# Fitting a helical minibinder to a C_GCAxxG_C_C family protein

A binder at this site has to cover aromatic and aliphatic side chains, lie against loops with exposed backbone, and accommodate charges of both signs. The target is a C_GCAxxG_C_C family protein from a Candidatus Bathyarchaeota archaeon, and the binder is a 65-residue minibinder. All structures and effects on binding described here were predicted by a model, and none was measured in a laboratory.

Target sequence: MIERDQKRFNCCESTIIKVNEKHPLKGFGTGVMRAASNMGGGGAGWGSICGAVSGGVMAFGLAMGTNGNEAPEKFTAIRDEMREYTQEFLKAFEQEWGHINCFDLLGVDTRTPEGKAKHEENKAKGIYYCEDFVQWAADKILEIFKEKHIQSIK

Starting binder: NSPEEDIKMAKKLLKELPLNIEMYKEALELIKKDPKEGIRQAEVYGHMIKRSIRLLKEIFERLSQ

The predicted pose of the binder on its target:
Amino acid sequence: MIERDQKRFNCCESTIIKVNEKHPLKGFGTGVMRAASNMGGGGAGWGSICGAVSGGVMAFGLAMGTNGNEAPEKFTAIRDEMREYTQEFLKAFEQEWGHINCFDLLGVDTRTPEGKAKHEENKAKGIYYCEDFVQWAADKILEIFKEKHIQSIK
Amino acid sequence: NSPEEDIKMAKKLLKELPLNIEMYKEALELIKKDPKEGIRQAEVYGHMIKRSIRLLKEIFERLSQ
Repeated sequence: MIERDQKRFNCCESTIIKVNEKHPLKGFGTGVMRAASNMGGGGAGWGSICGAVSGGVMAFGLAMGTNGNEAPEKFTAIRDEMREYTQEFLKAFEQEWGHINCFDLLGVDTRTPEGKAKHEENKAKGIYYCEDFVQWAADKILEIFKEKHIQSIK
Repeated sequence: NSPEEDIKMAKKLLKELPLNIEMYKEALELIKKDPKEGIRQAEVYGHMIKRSIRLLKEIFERLSQ
């Protein structure tokens, strides 16, 4: 996870920032980071989509997505291509890690006291993959960007 | 990957593998008391065991070239 000025960023924020550091993203800024700030813990701690996954989905949107001002045919064409490339990332992540959702990846439900205690016990034993999910996701996204000739900035 | 990066990853995987095996053993015991939760945990740690074995084999193949 990225840590700045005594603040630890969530998996979604961290994934977007790691991609942006290596491949400046067209839509990167405070607006997207406000939205990403609530994606931790599988969506506001709910255990749904992993932040490394949601951050990756958002990174494809920032790199190649629509803004609503496109003509209808171009708007559709961009969104279709973006979805195709994003799904390559999603399939690769699921194949590598076995799941997409936070609580499925962790094997625990941290909304319960028992699940939270188990999660802390796992971390103390050295079982904690969230940082690996983030770094792997960022690296895979950058690989796809290179393969598909996705332009950084401008 | 460079040989140095491969060696670093192999050491990481060799440290993680025994931990995931222990968690898998615990999941098998849990099946006796709570089948749904035990199976769910076994799938998590079983996947990580398979991943570690696959990556270690790939690293060995690369280092052998």

At the start, the binder's first helix ran along target I127 and Y129, while its second reached from the target's G107 loop to W97 and E96. Throughout, residues numbered up to 65 belong to the binder, and higher numbers to the target. Each step was made on the best design so far and compared with it.

## The second helix, from E96 to G107

The first step, E43D, left predicted binding essentially unchanged. E43 had no steady partner, whereas the shorter aspartate formed a hydrogen bond to target H99. That bond apparently added little, perhaps because water competes well for such polar groups, and the change was not kept.

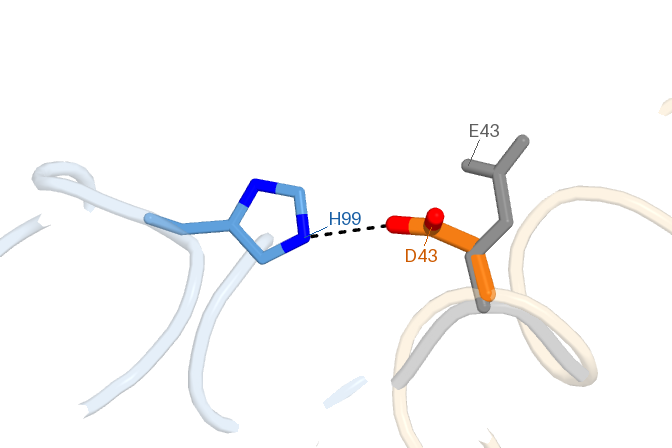
E43D beside target H99, with the old side chain in gray, the new one in orange and target residues in blue. The close-ups each come from a single predicted structure, whose polar contacts are dashed; only those that persist from model to model count as bonds in the text.

With H47V, predicted binding was reduced. The histidine had packed against E96, W97 and G98 and hydrogen-bonded to the backbone of E96 and G98. Valine has no polar side-chain atoms and touched only W97. New hydrogen bonds from Q41 and E43 apparently did not compensate, so H47 stayed.

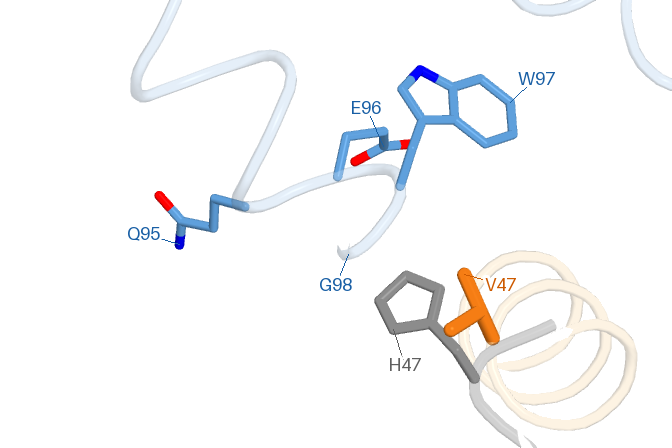
H47V with target Q95, E96, W97 and G98.

Q41H/M48W/R54K was predicted to diminish binding sharply. Beforehand, Q41 had grazed G107, M48 had rested on W97 and Y129, and R54 had formed a salt bridge with E96. The model could not place the variant reliably, so there were no new contacts to read. A rigid indole may have crowded the methionine's site, but the three changes cannot be separated. All were dropped.

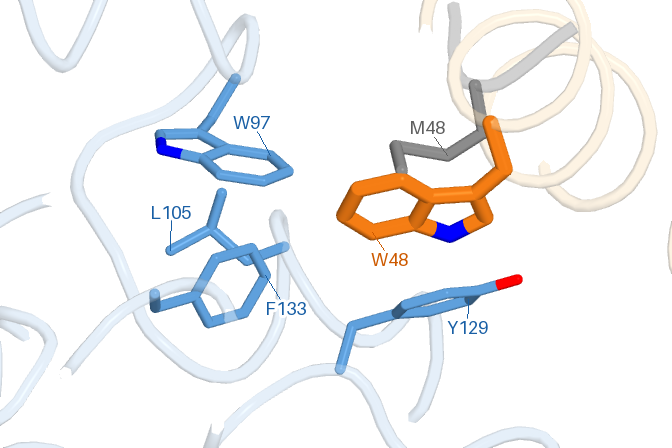
M48W with target W97, L105, Y129 and F133.

V44M made no appreciable difference to predicted binding. Valine had lain on G107, and the longer methionine reached L105 instead. Nearby, R40 traded its hydrogen bond to the G107 backbone for a salt bridge with D104, while Q41 picked up that backbone. This looked like an even exchange, and the starting design remained in place.

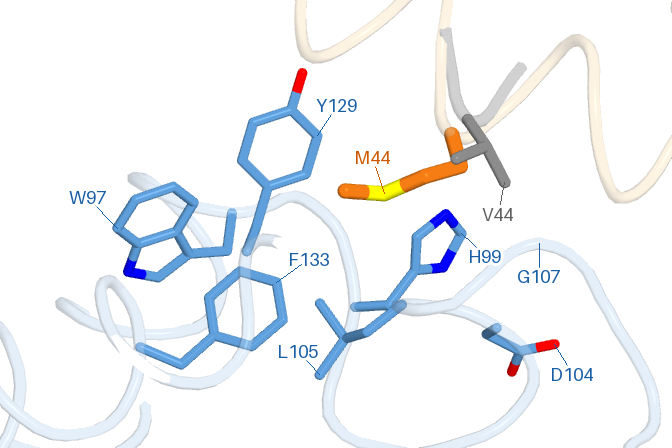
V44M with target residues including D104, L105 and G107.

## The first helix along I127 and Y129

Predicted binding improved with L19I/M23L. Position 19 shifted from G126 and I127 to K125 and I127, and leucine at 23 kept the methionine's contact with I127. E16 also settled against I127 and gained a hydrogen bond to Y129. The branched side chains may have seated the helix more snugly, though neither can be credited alone. This became the best design so far.

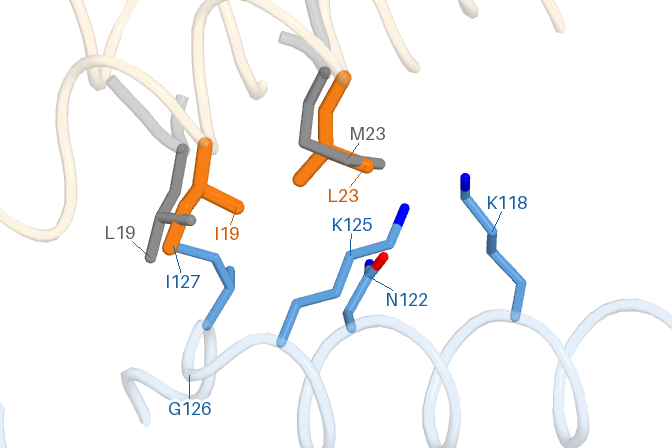
L19I and M23L with target K118, N122, K125, G126 and I127.

Trimming further with I19V left predicted binding about where it was. Valine touched K125 and I127 just as isoleucine had, suggesting that the extra carbon mattered little. I19 was retained.

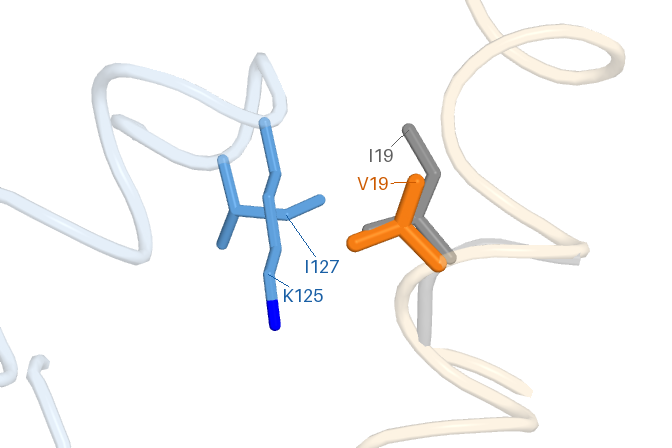
I19V with target K125 and I127.

E16N brought a large reduction in predicted binding. The glutamate had packed on I127 and Y129 and hydrogen-bonded to the tyrosine, despite lying near the like charge of D132. Asparagine removed that repulsion but kept only the I127 contact. Reaching Y129 therefore seemed to matter more than avoiding the nearby acid, and E16 stayed.

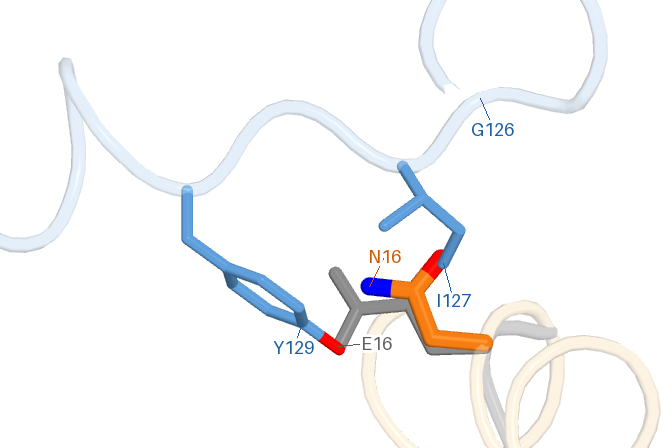
E16N with target G126, I127 and Y129.

## The G107 loop and the surface around W97

V44I was predicted to boost binding. Where valine had touched only G107, isoleucine also met H99 and D104. Q41 gained a hydrogen bond to the G107 backbone, although Y45 lost its bond to N122. One added carbon probably filled the space against the loop more completely, and the change was carried forward.

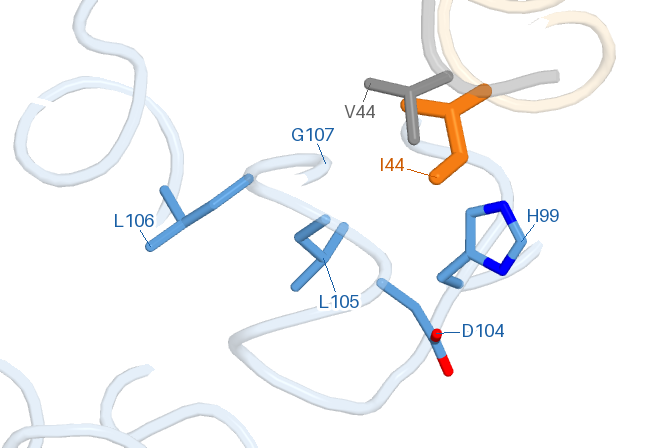
V44I with target H99, D104, L105, L106 and G107.

Next came E43D/I44M, which reduced predicted binding. D43 again hydrogen-bonded to H99, but methionine gave up the isoleucine's contacts with H99, D104 and G107 in favor of L105. Y45 recovered N122, while Q41 released G107. The loss of loop packing was a plausible cause, and the pair was discarded.

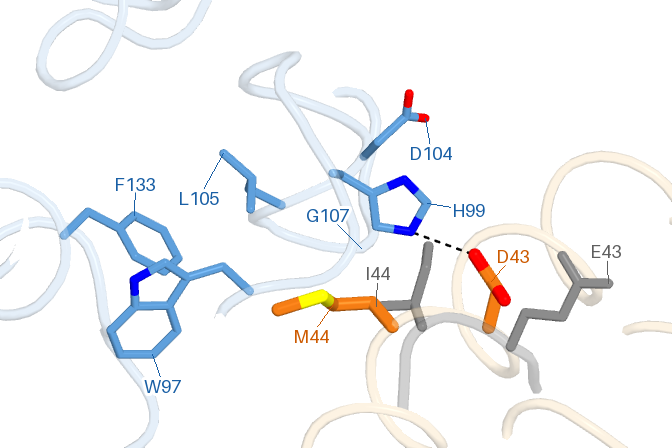
E43D and I44M with target residues including H99, D104, L105 and G107.

When H47V was tried on the design carrying I44, predicted binding was reduced again. Valine now touched both W97 and G98, and M48 reached F133, but the histidine's backbone hydrogen bonds and its packing on E96 were gone. In this setting the added nonpolar contact seemed an inadequate replacement, so H47 remained.

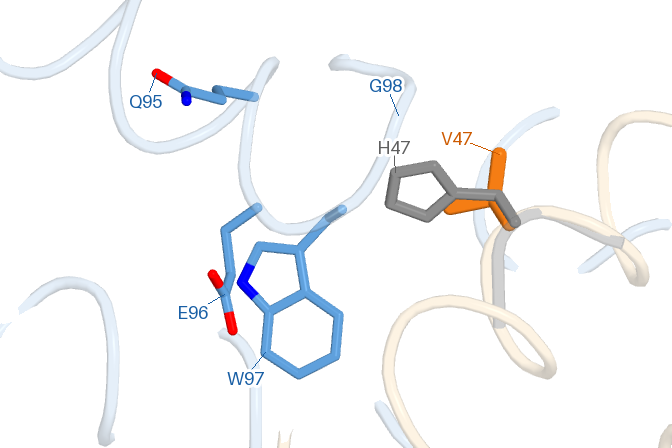
H47V with target Q95, E96, W97 and G98.

For R51Y/R54W, predicted binding fell steeply. Both arginines had formed salt bridges with E96, and R51 had also packed against E96 and W97. No trustworthy arrangement of the complex emerged for the variant. Neutral aromatic rings cannot pair with a carboxylate as arginine does, which probably contributed, though their bulk may also have interfered. Both arginines were kept.

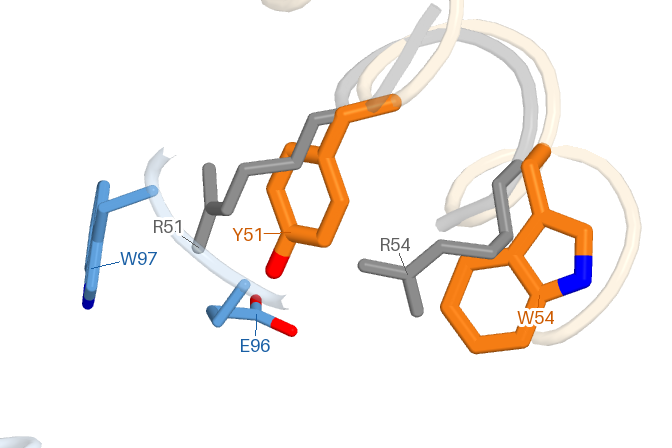
R51Y and R54W, laid onto the earlier design's pose, with target E96 and W97.

I44M on its own was predicted to diminish binding. Methionine once more left H99, D104 and G107 for L105, and Q41 lost its backbone hydrogen bond as Y45 regained N122. This change was thus enough to account for the earlier result with E43D/I44M, and isoleucine stayed.

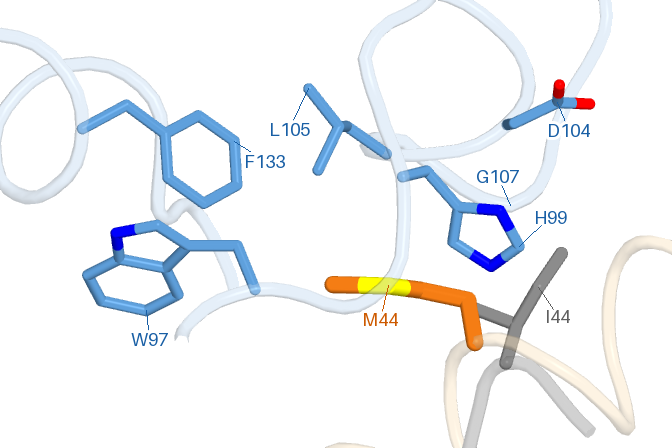
I44M with target residues including H99, D104, L105 and G107.

## Both helices around N122 and Y129

The step L23R/M48F reduced predicted binding. L23, by now only brushing K118 and N122, became an arginine that paired with E121 and hydrogen-bonded to N122, but also approached the positive K125. Phenylalanine kept the W97 and Y129 contacts and added F133. Meanwhile E26 lost its salt bridge to K118, and I44 left H99. The gains may have been outweighed by these disturbances, and neither change was adopted.

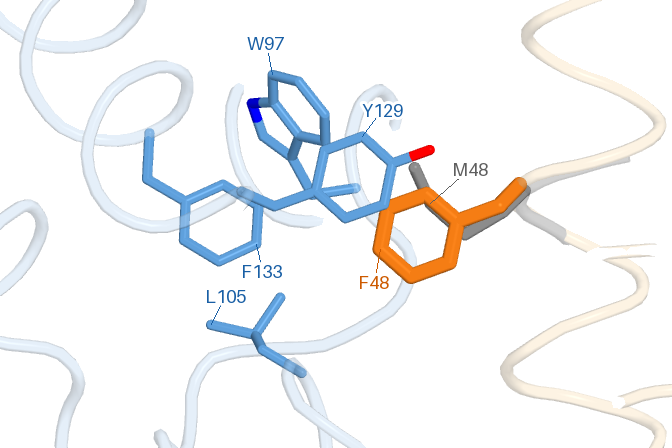
M48F with target W97, L105, Y129 and F133.

L23N/M48V lowered predicted binding greatly. Asparagine hydrogen-bonded to K118 and N122, but the short valine held only Y129 and no longer reached W97. The Q41 bond to G107 and the H47 packing on E96 also disappeared. Leaving W97 less covered was a likely cost, although the pairing prevents a firm assignment. The variant was set aside.

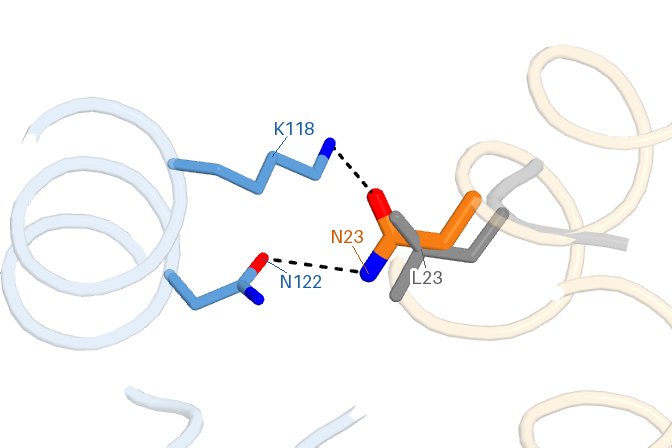
L23N with target K118 and N122.

N20W/L23A was predicted to diminish binding severely. Tryptophan packed on I127 and Y129 at the expense of the asparagine's hydrogen bond to Y129, while alanine exchanged the leucine's faint contacts for a faint one with I127. E16 lost its hold on both I127 and Y129, possibly displaced by the indole. A new E26 salt bridge to K125 apparently could not offset this, and the pair was rejected.

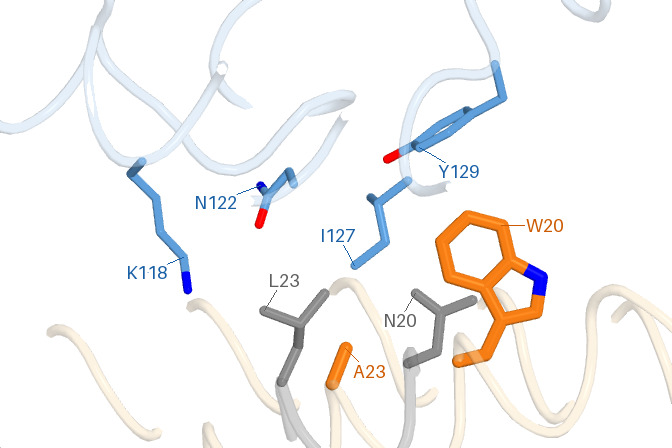
N20W and L23A with target K118, N122, I127 and Y129.

## The middle and margins of the interface

With E37S/I44M/H47V, predicted binding was improved. Position 37 had no steady target contact before or after. Methionine now lay on L106 and G107, rather than on L105 as in earlier variants, and valine covered W97 and G98 without the histidine's hydrogen bonds. R40 gained packing on F103 and G107, while Q41 lost its backbone bond and E16 drew away from I127 and D132.

I44M and H47V had each reduced predicted binding alone. Together they may have let the helix settle differently, or removing the charge at 37 may have helped indirectly, but the contacts do not decide between these readings. All three changes went into the best design so far.

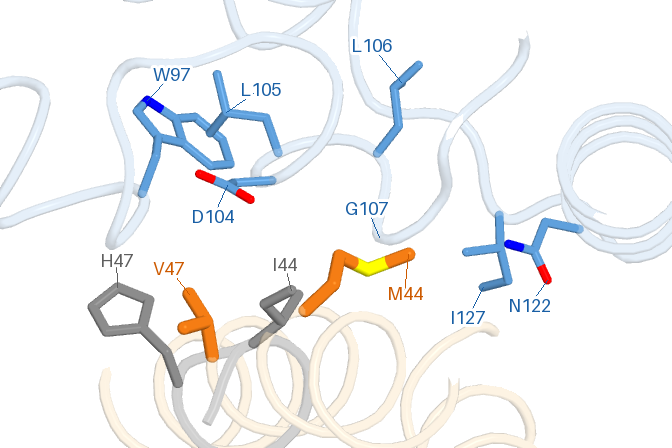
I44M and H47V with target residues including W97, L105, L106 and G107.

K12V had no clear effect on predicted binding. The lysine's salt bridge to D132 vanished, and valine found no steady partner. That ion pair evidently contributed little, as is common for pairs open to solvent. K12 was left in place.

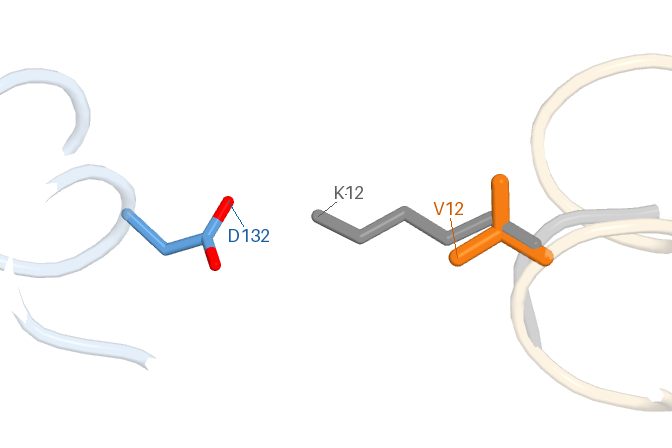
K12V with target D132.

Predicted binding dropped markedly with V47Y/M48R. Tyrosine preserved the W97 and G98 contacts and hydrogen-bonded to the Q95 backbone. Arginine bonded to the L105 backbone and still touched Y129, but left W97. Packing by R40 on V108, M44 on L106 and Y45 on N122 was lost too. Placing a charge among nonpolar residues may have been costly, and neither change was kept.

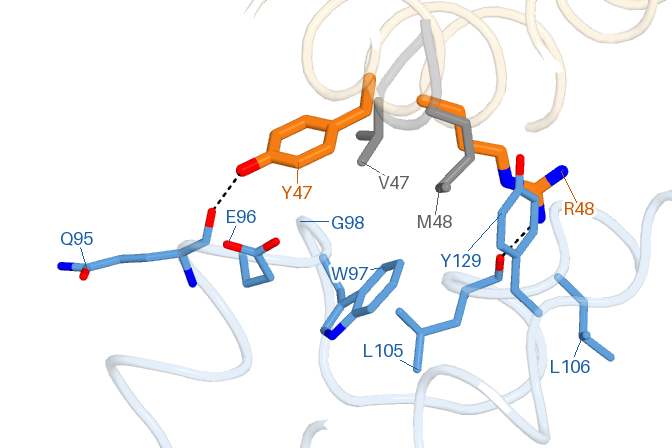
V47Y and M48R with target residues including Q95, W97, L105 and Y129.

I19E/V47F left predicted binding effectively unchanged. Glutamate kept the isoleucine's contact with I127 and added packing on K125, while phenylalanine extended the valine's footprint from W97 and G98 to E96. Either both positions were tolerant or the effects cancelled. The best design so far stood.

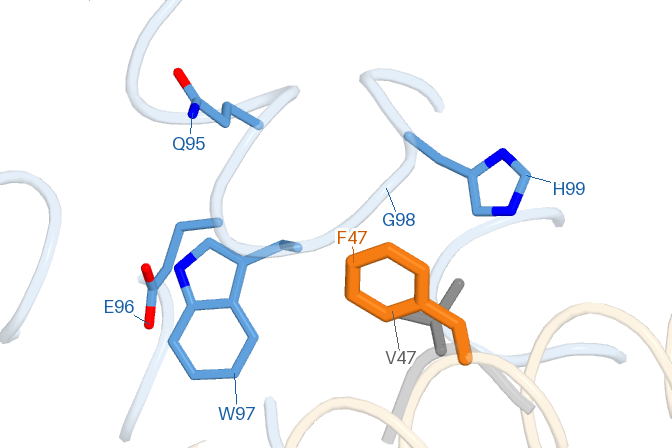
V47F with target Q95, E96, W97, G98 and H99.

## What the target wants from a binder

The best design overall carried L19I/M23L/E37S/V44M/H47V. Its predicted binding was greatly improved over the start, and its interface was modelled with confidence.

Final binder: NSPEEDIKMAKKLLKELPINIELYKEALELIKKDPKSGIRQAEMYGVMIKRSIRLLKEIFERLSQ

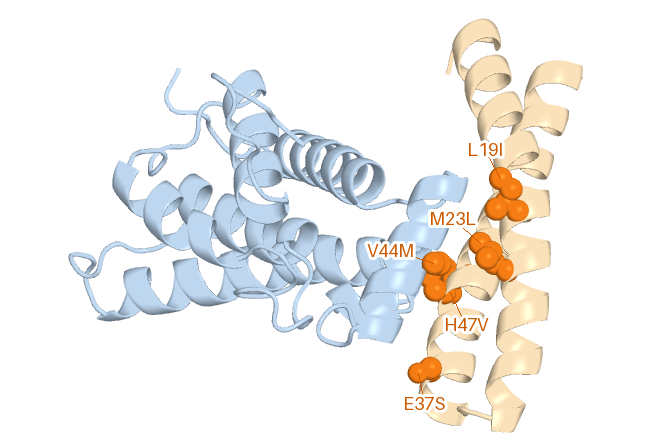
The whole final complex, with the target in pale blue, the binder in pale orange and side chains that differ from the start as orange spheres.

The predictions favor a binder that engages target W97 and Y129 from both helices. On the first, they favor E16 and N20, whose polar ends hydrogen-bond to Y129, with E16 providing the clearest single-change evidence. On the second, they favor a flexible, nonpolar M48 spanning the two rings, and arginines at 51 and 54 facing E96. Every replacement at 20, 48, 51 and 54 reduced predicted binding, though always alongside other changes.

Against the G107 loop, the predictions favor a nonpolar residue at 44 chosen together with its neighbors: isoleucine with H47, or methionine with V47 and S37. In the final design, R40 paired with D104, Y45 bonded to N122 and E26 paired with K118, though none of these was changed directly. Modest branched side chains suited 19 and 23, while 12, 19 and 43 tolerated the substitutions tried.

The predictions argue against shortening E16, crowding Y129 from position 20, making 48 charged or very different in size, and stripping the positive charge opposite E96. They give little reason to chase an extra hydrogen bond or salt bridge at the expense of existing packing.